Fitting a helical minibinder to ribosomal protein uL5

The surface covered by the binder was a mostly helical face of large ribosomal subunit protein uL5 from the Patescibacteria group. It combined leucine, isoleucine, methionine and aromatic side chains with charged residues and stretches of loop.

Target sequence: MLQETISTTIKEKLIKLTGRKQVLSLPRLSKVVLNYRVPDARDSQESLNSAIEELTAIAGQKPSLTKSKKSIANFKLRQGDPLALKVTLRGKRMYGFVEKLFSIVLPRLRDFKGLSLSSFDNSGNYNLTLKDQTYFPEIDLDKVSKIRSLQVTLGITTSSKDEAKMLLSALGLPFEKEDK

The starting binder had 66 residues in three helices: DEEERILRAFEAAEAALRRVRRERGLSRRDRVRIARRAAERLLREGLSEEIASELYQLVMIAGALQ

Co-folded model of the target and the binder:
Amino acid sequence: MLQETISTTIKEKLIKLTGRKQVLSLPRLSKVVLNYRVPDARDSQESLNSAIEELTAIAGQKPSLTKSKKSIANFKLRQGDPLALKVTLRGKRMYGFVEKLFSIVLPRLRDFKGLSLSSFDNSGNYNLTLKDQTYFPEIDLDKVSKIRSLQVTLGITTSSKDEAKMLLSALGLPFEKEDK
Amino acid sequence: DEEERILRAFEAAEAALRRVRRERGLSRRDRVRIARRAAERLLREGLSEEIASELYQLVMIAGALQ
């Protein structure tokens, strides 16, 4: 109750400071989901352990293992379906990750011209794939045996692409410019 | 007193919002610094991470709307 009142009051003061009338419905980043595929984990515990260490360092918390359990309807039974590591960041770890992304990771990408506007989904969430985990400063290059892709999903509380773009731009994430 | 701490946290949040709206020439790094300090102040005063995260984002939005 009191904490909710504080949040509402802060938003009302933002309305007065900016002249915007829809501050109470402003979008916010609710979570960051990291998905790190380790398909070779079936054949190598070392690869799985290495991937766990890498994602833990990147995220600042230990990931959970994601398995797909499928009923086999044909002659092939797949045990240990493709493995992935997943971590959901909220709060301090969430905005700390976003700061790292725009200040360190994205500047390291060659030919990066901004985030694509086409990567928003129908719910307004943003999906970003980083093809190489070594863009992250936490990764020890001497210990990397395999280059892996990291999928980043930015969970946003609005489905409006314009509002989501404004939010992400305000947080420091650059979008590619339109030609005009 | 818990109420007094919460009131001080609210005053710090308001100060951060005013600062990013009024100061000219603030870099994104400066805005991040202000937003982070404000959010961490709320956490130290016992407010939830959700509210602290919301304040962080509001400060960043307020600074970008210049």
């Amino acid at each position: 109750m009191l904490q909710e009142t504080i949040s509402t009051t802060i938003k009302e003061k933002l309305i007065k400071l900016t002249g915007r009338k829809q501050v109470l419905s402003l979008p916010r980043l609710s979570k960051v989901v990291l998905n790190y595929r380790v398909p070779d984990a079936r054949d190598s515990q070392e690869s799985l352990n290495s991937a766990i260490e890498e994602l833990t360092a990147i995220a600042g918390q230990k990931p959970s293992l994601t398995k797909s359990k499928k009923s086999i309807a044909n002659f092939k039974l797949r045990q240990g379906d493709p493995l992935a590591l997943k971590v959901t960041l909220r709060g301090k770890r969430m905005y700390g990750f976003v700061e790292k992304l725009f200040s360190i990771v994205l500047p390291r990408l060659r030919d990066f011209k901004g985030l694509s506007l086409s990567s928003f989904d129908n719910s307004g969430n943003y999906n970003l794939t980083l093809k190489d985990q070594t863009y992250f400063p936490e990764i020890d290059l001497d210990k990397v045996s395999k280059i892996r892709s990291l999928q980043v999903t930015l969970g946003i509380t609005t489905s409006s692409k314009d509002e989501a773009k404004m939010l992400l731009s305000a947080l420091g994430l650059p979008f590619e410019k339109e030609d005009k | 007193d818990e109420e007094e701490r919460i009131l001080r946290a609210f005053e710090a949040a308001e100060a951060a919002l005013r600062r990013v709206r009024r100061e000219r020439g603030l870099s994104r790094r400066d805005r991040v610094r202000i937003a982070r300090r404000a959010a961490e102040r709320l956490l130290r005063e016992g407010l939830s991470e959700e509210i602290a995260s919301e304040l962080y984002q509001l400060v960043m939005i307020a600074g970008a709307l210049q």

All structures and effects on binding were computed, not measured. Each step altered the parent sequence, meaning the best design up to that point, and was compared with it.

Step 1 introduced Arg21→Leu, Gly46→Glu, Glu49→Tyr and Tyr56→Phe, and the predicted hold on the target was far looser. In the parent, Arg21 had hydrogen-bonded to the backbone of target Leu17, and Tyr56 to target Glu99, while positions 46 and 49 only grazed the surface. Neither leucine nor phenylalanine could supply those bonds, a plausible cost, but the variant had no reliable pose to examine. The parent was kept.

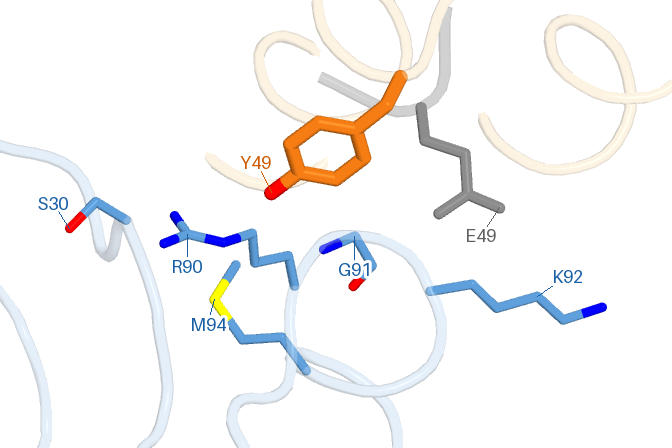
Glu49→Tyr overlaid on the parent's pose near target Arg90, Gly91 and Lys92, with the old side chain gray, the new one orange and target residues blue. These views use one predicted model apiece and draw its polar contacts as dashes; the description keeps to bonds found in a majority of the models.

Step 2 tested Arg28→Gln, Leu47→Gln, Gln57→Leu and Leu65→Asp; the computed verdict was strongly detrimental. Binder Gln57 had hydrogen-bonded to the backbone of target Leu29, and binder Arg28 had rested on target Phe102. Leu47 had covered target Gln3 and Ile6, and Leu65 target Thr18. The variant could not be placed with confidence and was dropped, perhaps having suffered from losing both a hydrogen bond and nonpolar packing.

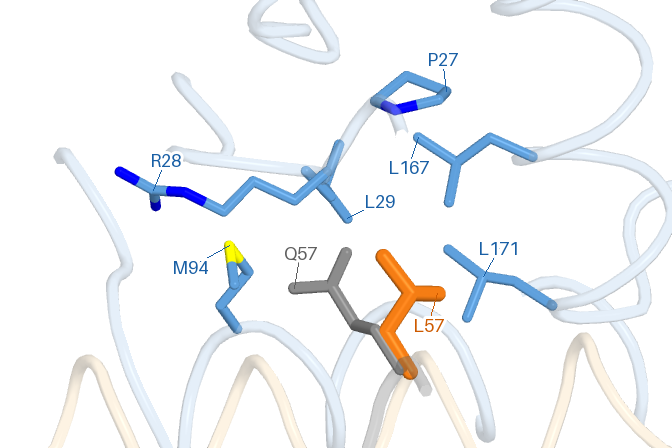
Gln57→Leu overlaid on the parent's pose near target Arg28, Leu29 and Leu171.

With Leu7→Arg and Glu50→Phe present in step 3, the hold was predicted to tighten. Binder position 50 exchanged a salt bridge with target Arg28 for packing against the same residue, whereas position 7 made no consistent contact before or after. Binder Phe10 also gained target Ile6 and lost Lys13. These contacts did not establish which mutation helped, and both entered the parent sequence.

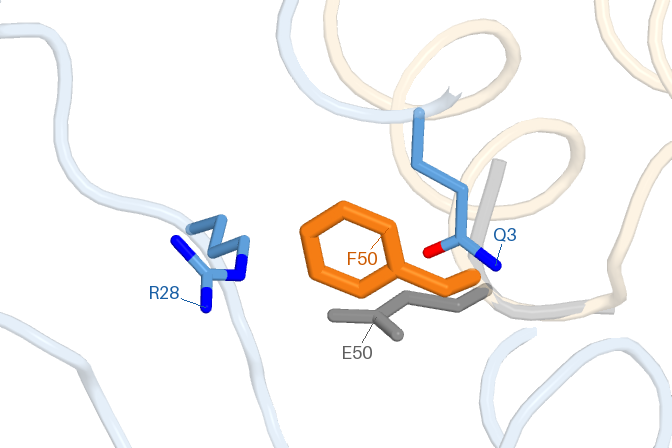
Glu50→Phe beside target Gln3 and Arg28.

Step 4 made the single change Glu40→Asp, and the predicted hold was tighter. On the binder's second helix, glutamate had found no steady partner, but aspartate formed a salt bridge with target Lys92. Since the charge was unchanged, the shorter side chain probably positioned its carboxylate better. Asp40 was carried forward.

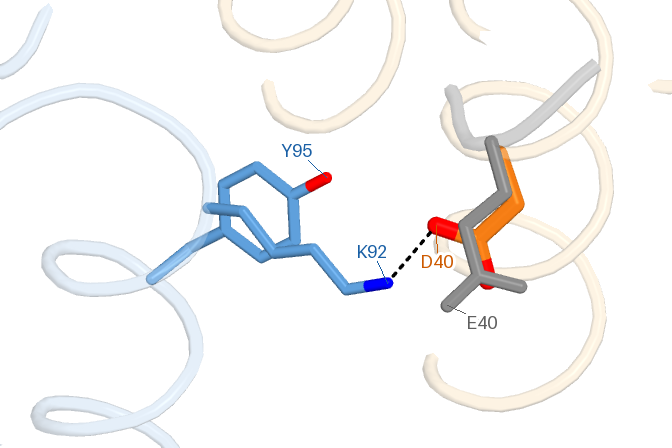
Glu40→Asp beside target Lys92 and Tyr95.

In step 5, Phe50→Thr was judged inconsequential for predicted binding. The ring had lain against target Gln3 and Arg28, and threonine retained only Gln3. Aromatic packing on the arginine therefore seemed to contribute little. Phe50 stayed in the parent.

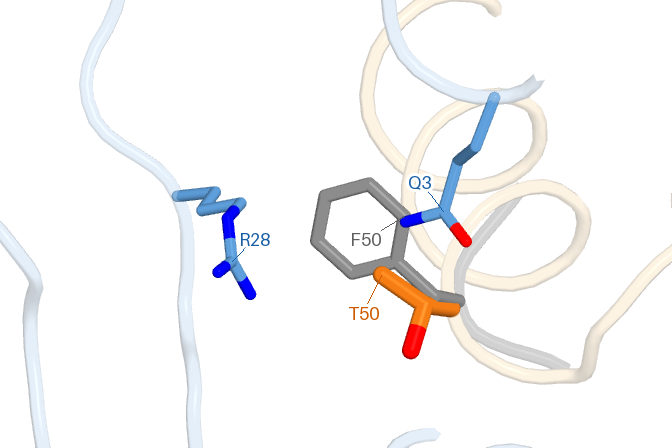
Phe50→Thr beside target Gln3 and Arg28.

Given Arg28→Glu and Arg36→Gln in step 6, the hold was expected to loosen greatly. Binder Arg28 had contacted target Phe102 and hydrogen-bonded to the backbone of Gly172. Binder Arg36 had paired with target Glu99, despite lying near the like charge of Lys92. Glutamate could not donate that hydrogen bond, nor could glutamine form the salt bridge, which may explain why no dependable pose emerged. Both arginines were retained.

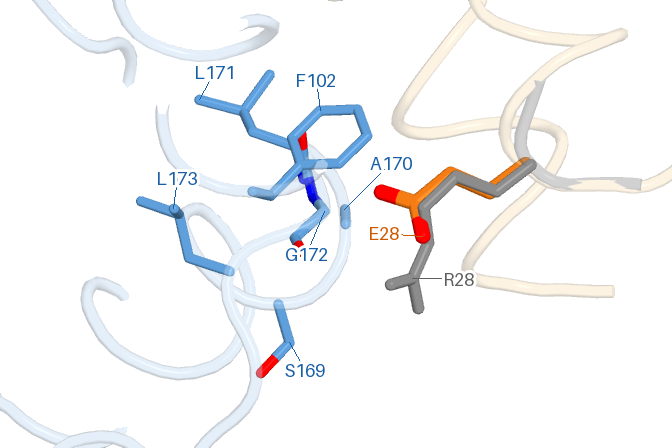
Binder Arg28→Glu overlaid on the parent's pose near target Phe102 and Gly172.

Step 7 combined Arg21→Gln, Arg36→Glu, Asp40→Glu and Leu55→Gly, leaving the modelled hold far looser. The bound arrangement was uncertain, but in the parent's geometry Glu36 would have faced the like charge of target Glu99. The variant also reversed step 4 and put glycine, a poor helix former, where Leu55 had brushed target Ile10. Any of these could have contributed, as could disturbing Arg21's contact with target Thr18. None was kept.

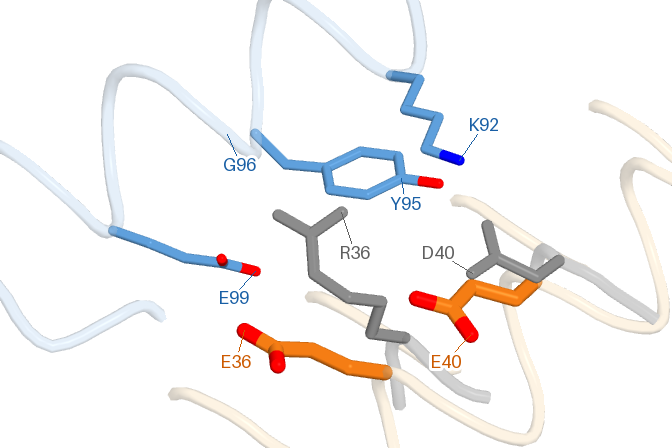
Arg36→Glu and Asp40→Glu overlaid on the parent's pose near target Lys92 and Glu99.

Step 8 assessed Val32→Ile, Phe50→Leu, Leu58→Met and Ile61→Val; the prediction was strongly unfavorable. Ile32 added target Phe102 and Met58 added target Ile10, while Leu50 scarcely reached target Arg28. Val61 kept target Ala170 but traded Leu26 and Leu167 for Met166, and binder Ala13 lost target Ile10. The smaller valine may have underfilled its hydrophobic site, although the contacts singled out no cause. The parent stood.

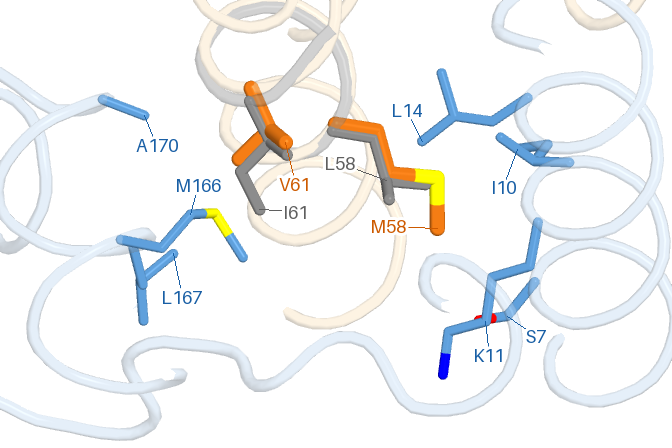
Ile61→Val and Leu58→Met among target Ile10, Leu14, Met166, Leu167 and Ala170.

With Arg21→Phe, Leu47→Val, Leu55→Met and Ile61→Leu in place in step 9, the hold was predicted to tighten. Phe21 covered target Leu17 and Thr18, where the parent's arginine had met only Thr18. Met55 turned a glancing contact with target Ile10 into packing on Ser7 and Ile10, and Val47 settled against target Gln3. Leu61 kept target Leu167 while giving up Leu26 and Ala170.

The binder's first helix changed partners too: Glu3 reached target Leu2, and Phe10 exchanged target Thr9 for Gln3 and Ser7. Better nonpolar coverage of the target's N-terminal helix was a reasonable explanation, though no mutation could be credited alone. All four joined the parent sequence.

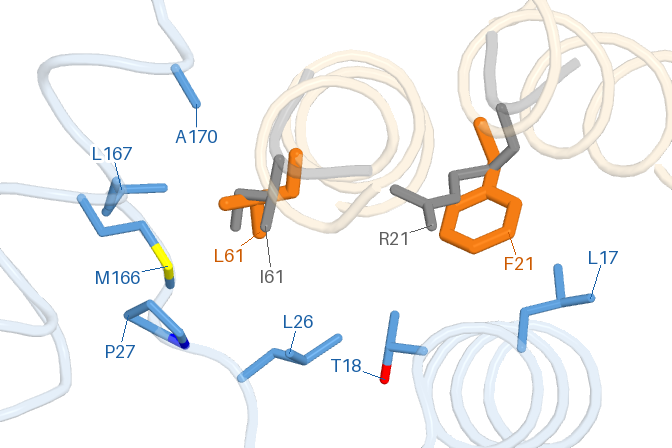
Ile61→Leu and Arg21→Phe with target Leu17, Thr18, Leu26 and Leu167.

Step 10 brought Leu17→Ile and Glu54→Asp, and the computed hold was neither appreciably tighter nor looser. Binder residue 17 still touched target Leu14, and Asp54 preserved the salt bridges to target Lys11 and Arg28. These conservative replacements apparently did the same work as the originals, and were not adopted.

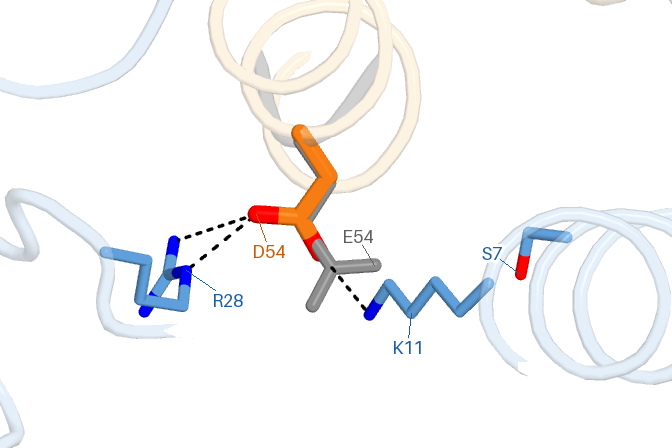
Glu54→Asp beside target Ser7, Lys11 and Arg28.

In step 11, the verdict on Glu3→Asp, Asp40→Arg, Phe50→Glu and Met55→Ile was detrimental for predicted binding. Arg40 lost the salt bridge to target Lys92, Ile55 kept target Ile10 but lost Ser7, and Glu50 only skimmed target Arg28. Asp3 still met target Leu2, while binder Arg28 lost its packing against target Gly172. In light of step 4, the charge reversal at position 40 was a likely contributor. The variant was set aside.

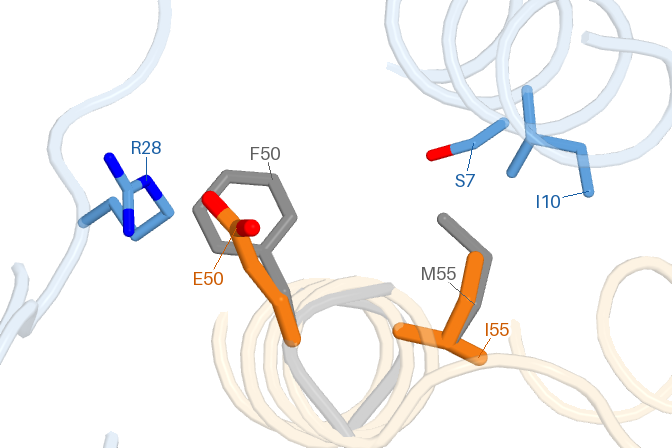
Met55→Ile and Phe50→Glu with target Ser7, Ile10 and Arg28.

With only Phe50→Glu present in step 12, the hold was expected to stay about the same. Contact with target Arg28 became marginal, binder Val47 lost target Gln3, and binder Leu65 gained target Arg20. This tolerance suggested that step 11's loss involved its other mutations. It also cast doubt on phenylalanine as the source of step 3's gain, although the surrounding sequence had since changed. The parent kept Phe50.

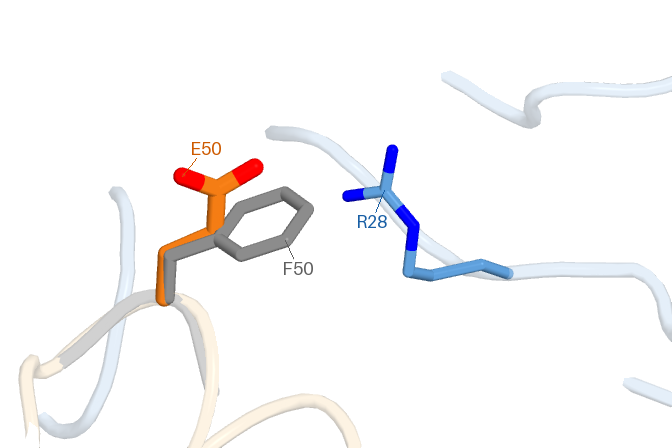
Phe50→Glu beside target Arg28.

Step 13 introduced Glu14→Ala, Leu43→Phe, Val47→Thr and Leu65→Phe, and the predicted hold was much looser. Binder Glu14 had formed a salt bridge with target Lys13, and Leu65 had fitted among target Leu14, Thr18 and Met166. Leu43 and Val47 had touched target Lys92 and Gln3, respectively. Loss of the ion pair or crowding by the new rings might have been responsible, but no trustworthy pose was available to check. The parent was unchanged.

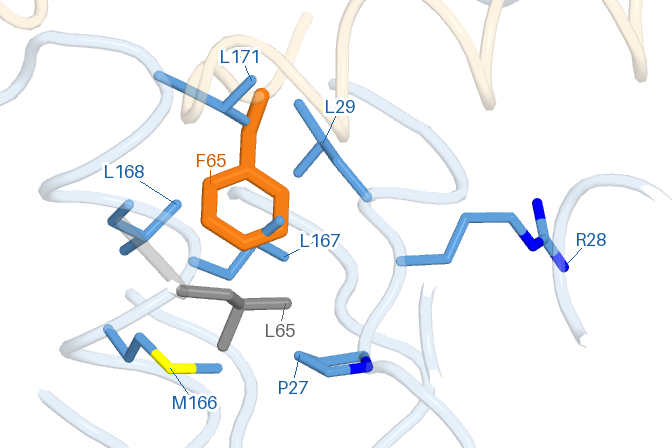
Leu65→Phe overlaid on the parent's pose, with target Leu29, Met166 and Leu167.

Step 14 evaluated Arg28→Thr, Glu54→Lys, Tyr56→Arg and Ala62→Gly; the computed effect was severely detrimental. The variant found no convincing placement. In the parent's arrangement, Lys54 would have put a positive charge beside target Lys11 and Arg28, probably turning attraction into repulsion. Also removed were the Tyr56 ring that lay on target Tyr95 and the arginine that bonded to target Gly172, while Gly62 may have destabilized the binder's third helix. All four were discarded.

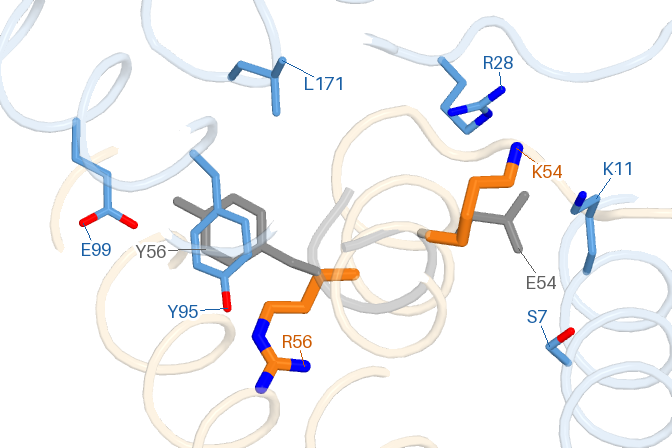
Glu54→Lys and Tyr56→Arg overlaid on the parent's pose near target Lys11, Arg28, Tyr95 and Glu99.

Given Glu49→Tyr and Ile51→Glu in step 15, the hold was predicted to loosen sharply. Binder Ile51 had rested against target Gln3 and Glu4, so glutamate would have replaced a nonpolar contact with an acid beside another acid. Glu49 had made only slight contact with target residues 90 to 92, yet both variants carrying Tyr49 lacked a reliable pose. Either mutation could therefore have been at fault, and neither was kept.

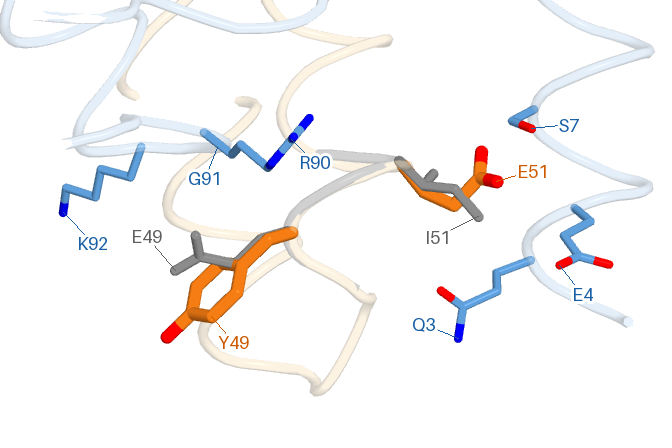
Ile51→Glu and Glu49→Tyr overlaid on the parent's pose near target Gln3, Glu4, Arg90 and Lys92.

The best design was the product of step 9, with a confidently modelled interface and far better predicted binding than the start. It carried Leu7→Arg, Arg21→Phe, Glu40→Asp, Leu47→Val, Glu50→Phe, Leu55→Met and Ile61→Leu.

Final sequence: DEEERIRRAFEAAEAALRRVFRERGLSRRDRVRIARRAADRLLREGVSEFIASEMYQLVMLAGALQ

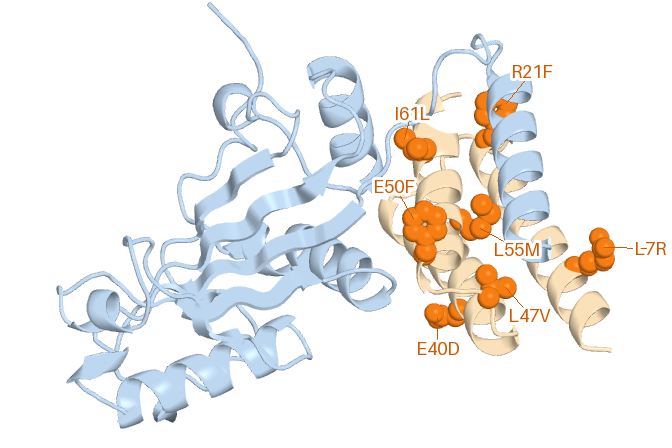
The final complex, with the target pale blue, the binder pale orange and side chains that differ from the start as orange spheres.

Overall, the predictions favored nonpolar binder side chains along the target's N-terminal helix, notably Phe10, Phe21, Ile51, Met55, Leu58 and Leu65, with Met60 and Leu61 covering target Leu171 and Leu167. Around this core they favored complementary charges: Asp40 for target Lys92, either acid at position 54 for target Lys11 and Arg28, Glu14 for target Lys13, and Arg36 for target Glu99. Binder Tyr56 hydrogen-bonded to that same glutamate, and binder Arg28 and Gln57 to the target's backbone. Of these preferences, only Asp40 was isolated by a single mutation; position 50, also tested alone, accepted aromatic, polar and acidic residues. The predictions disfavored combinations that reversed paired charges, removed those hydrogen bonds, placed glycine in the third helix or put acids at nonpolar contacts, and even a set of modest hydrophobic exchanges could be costly.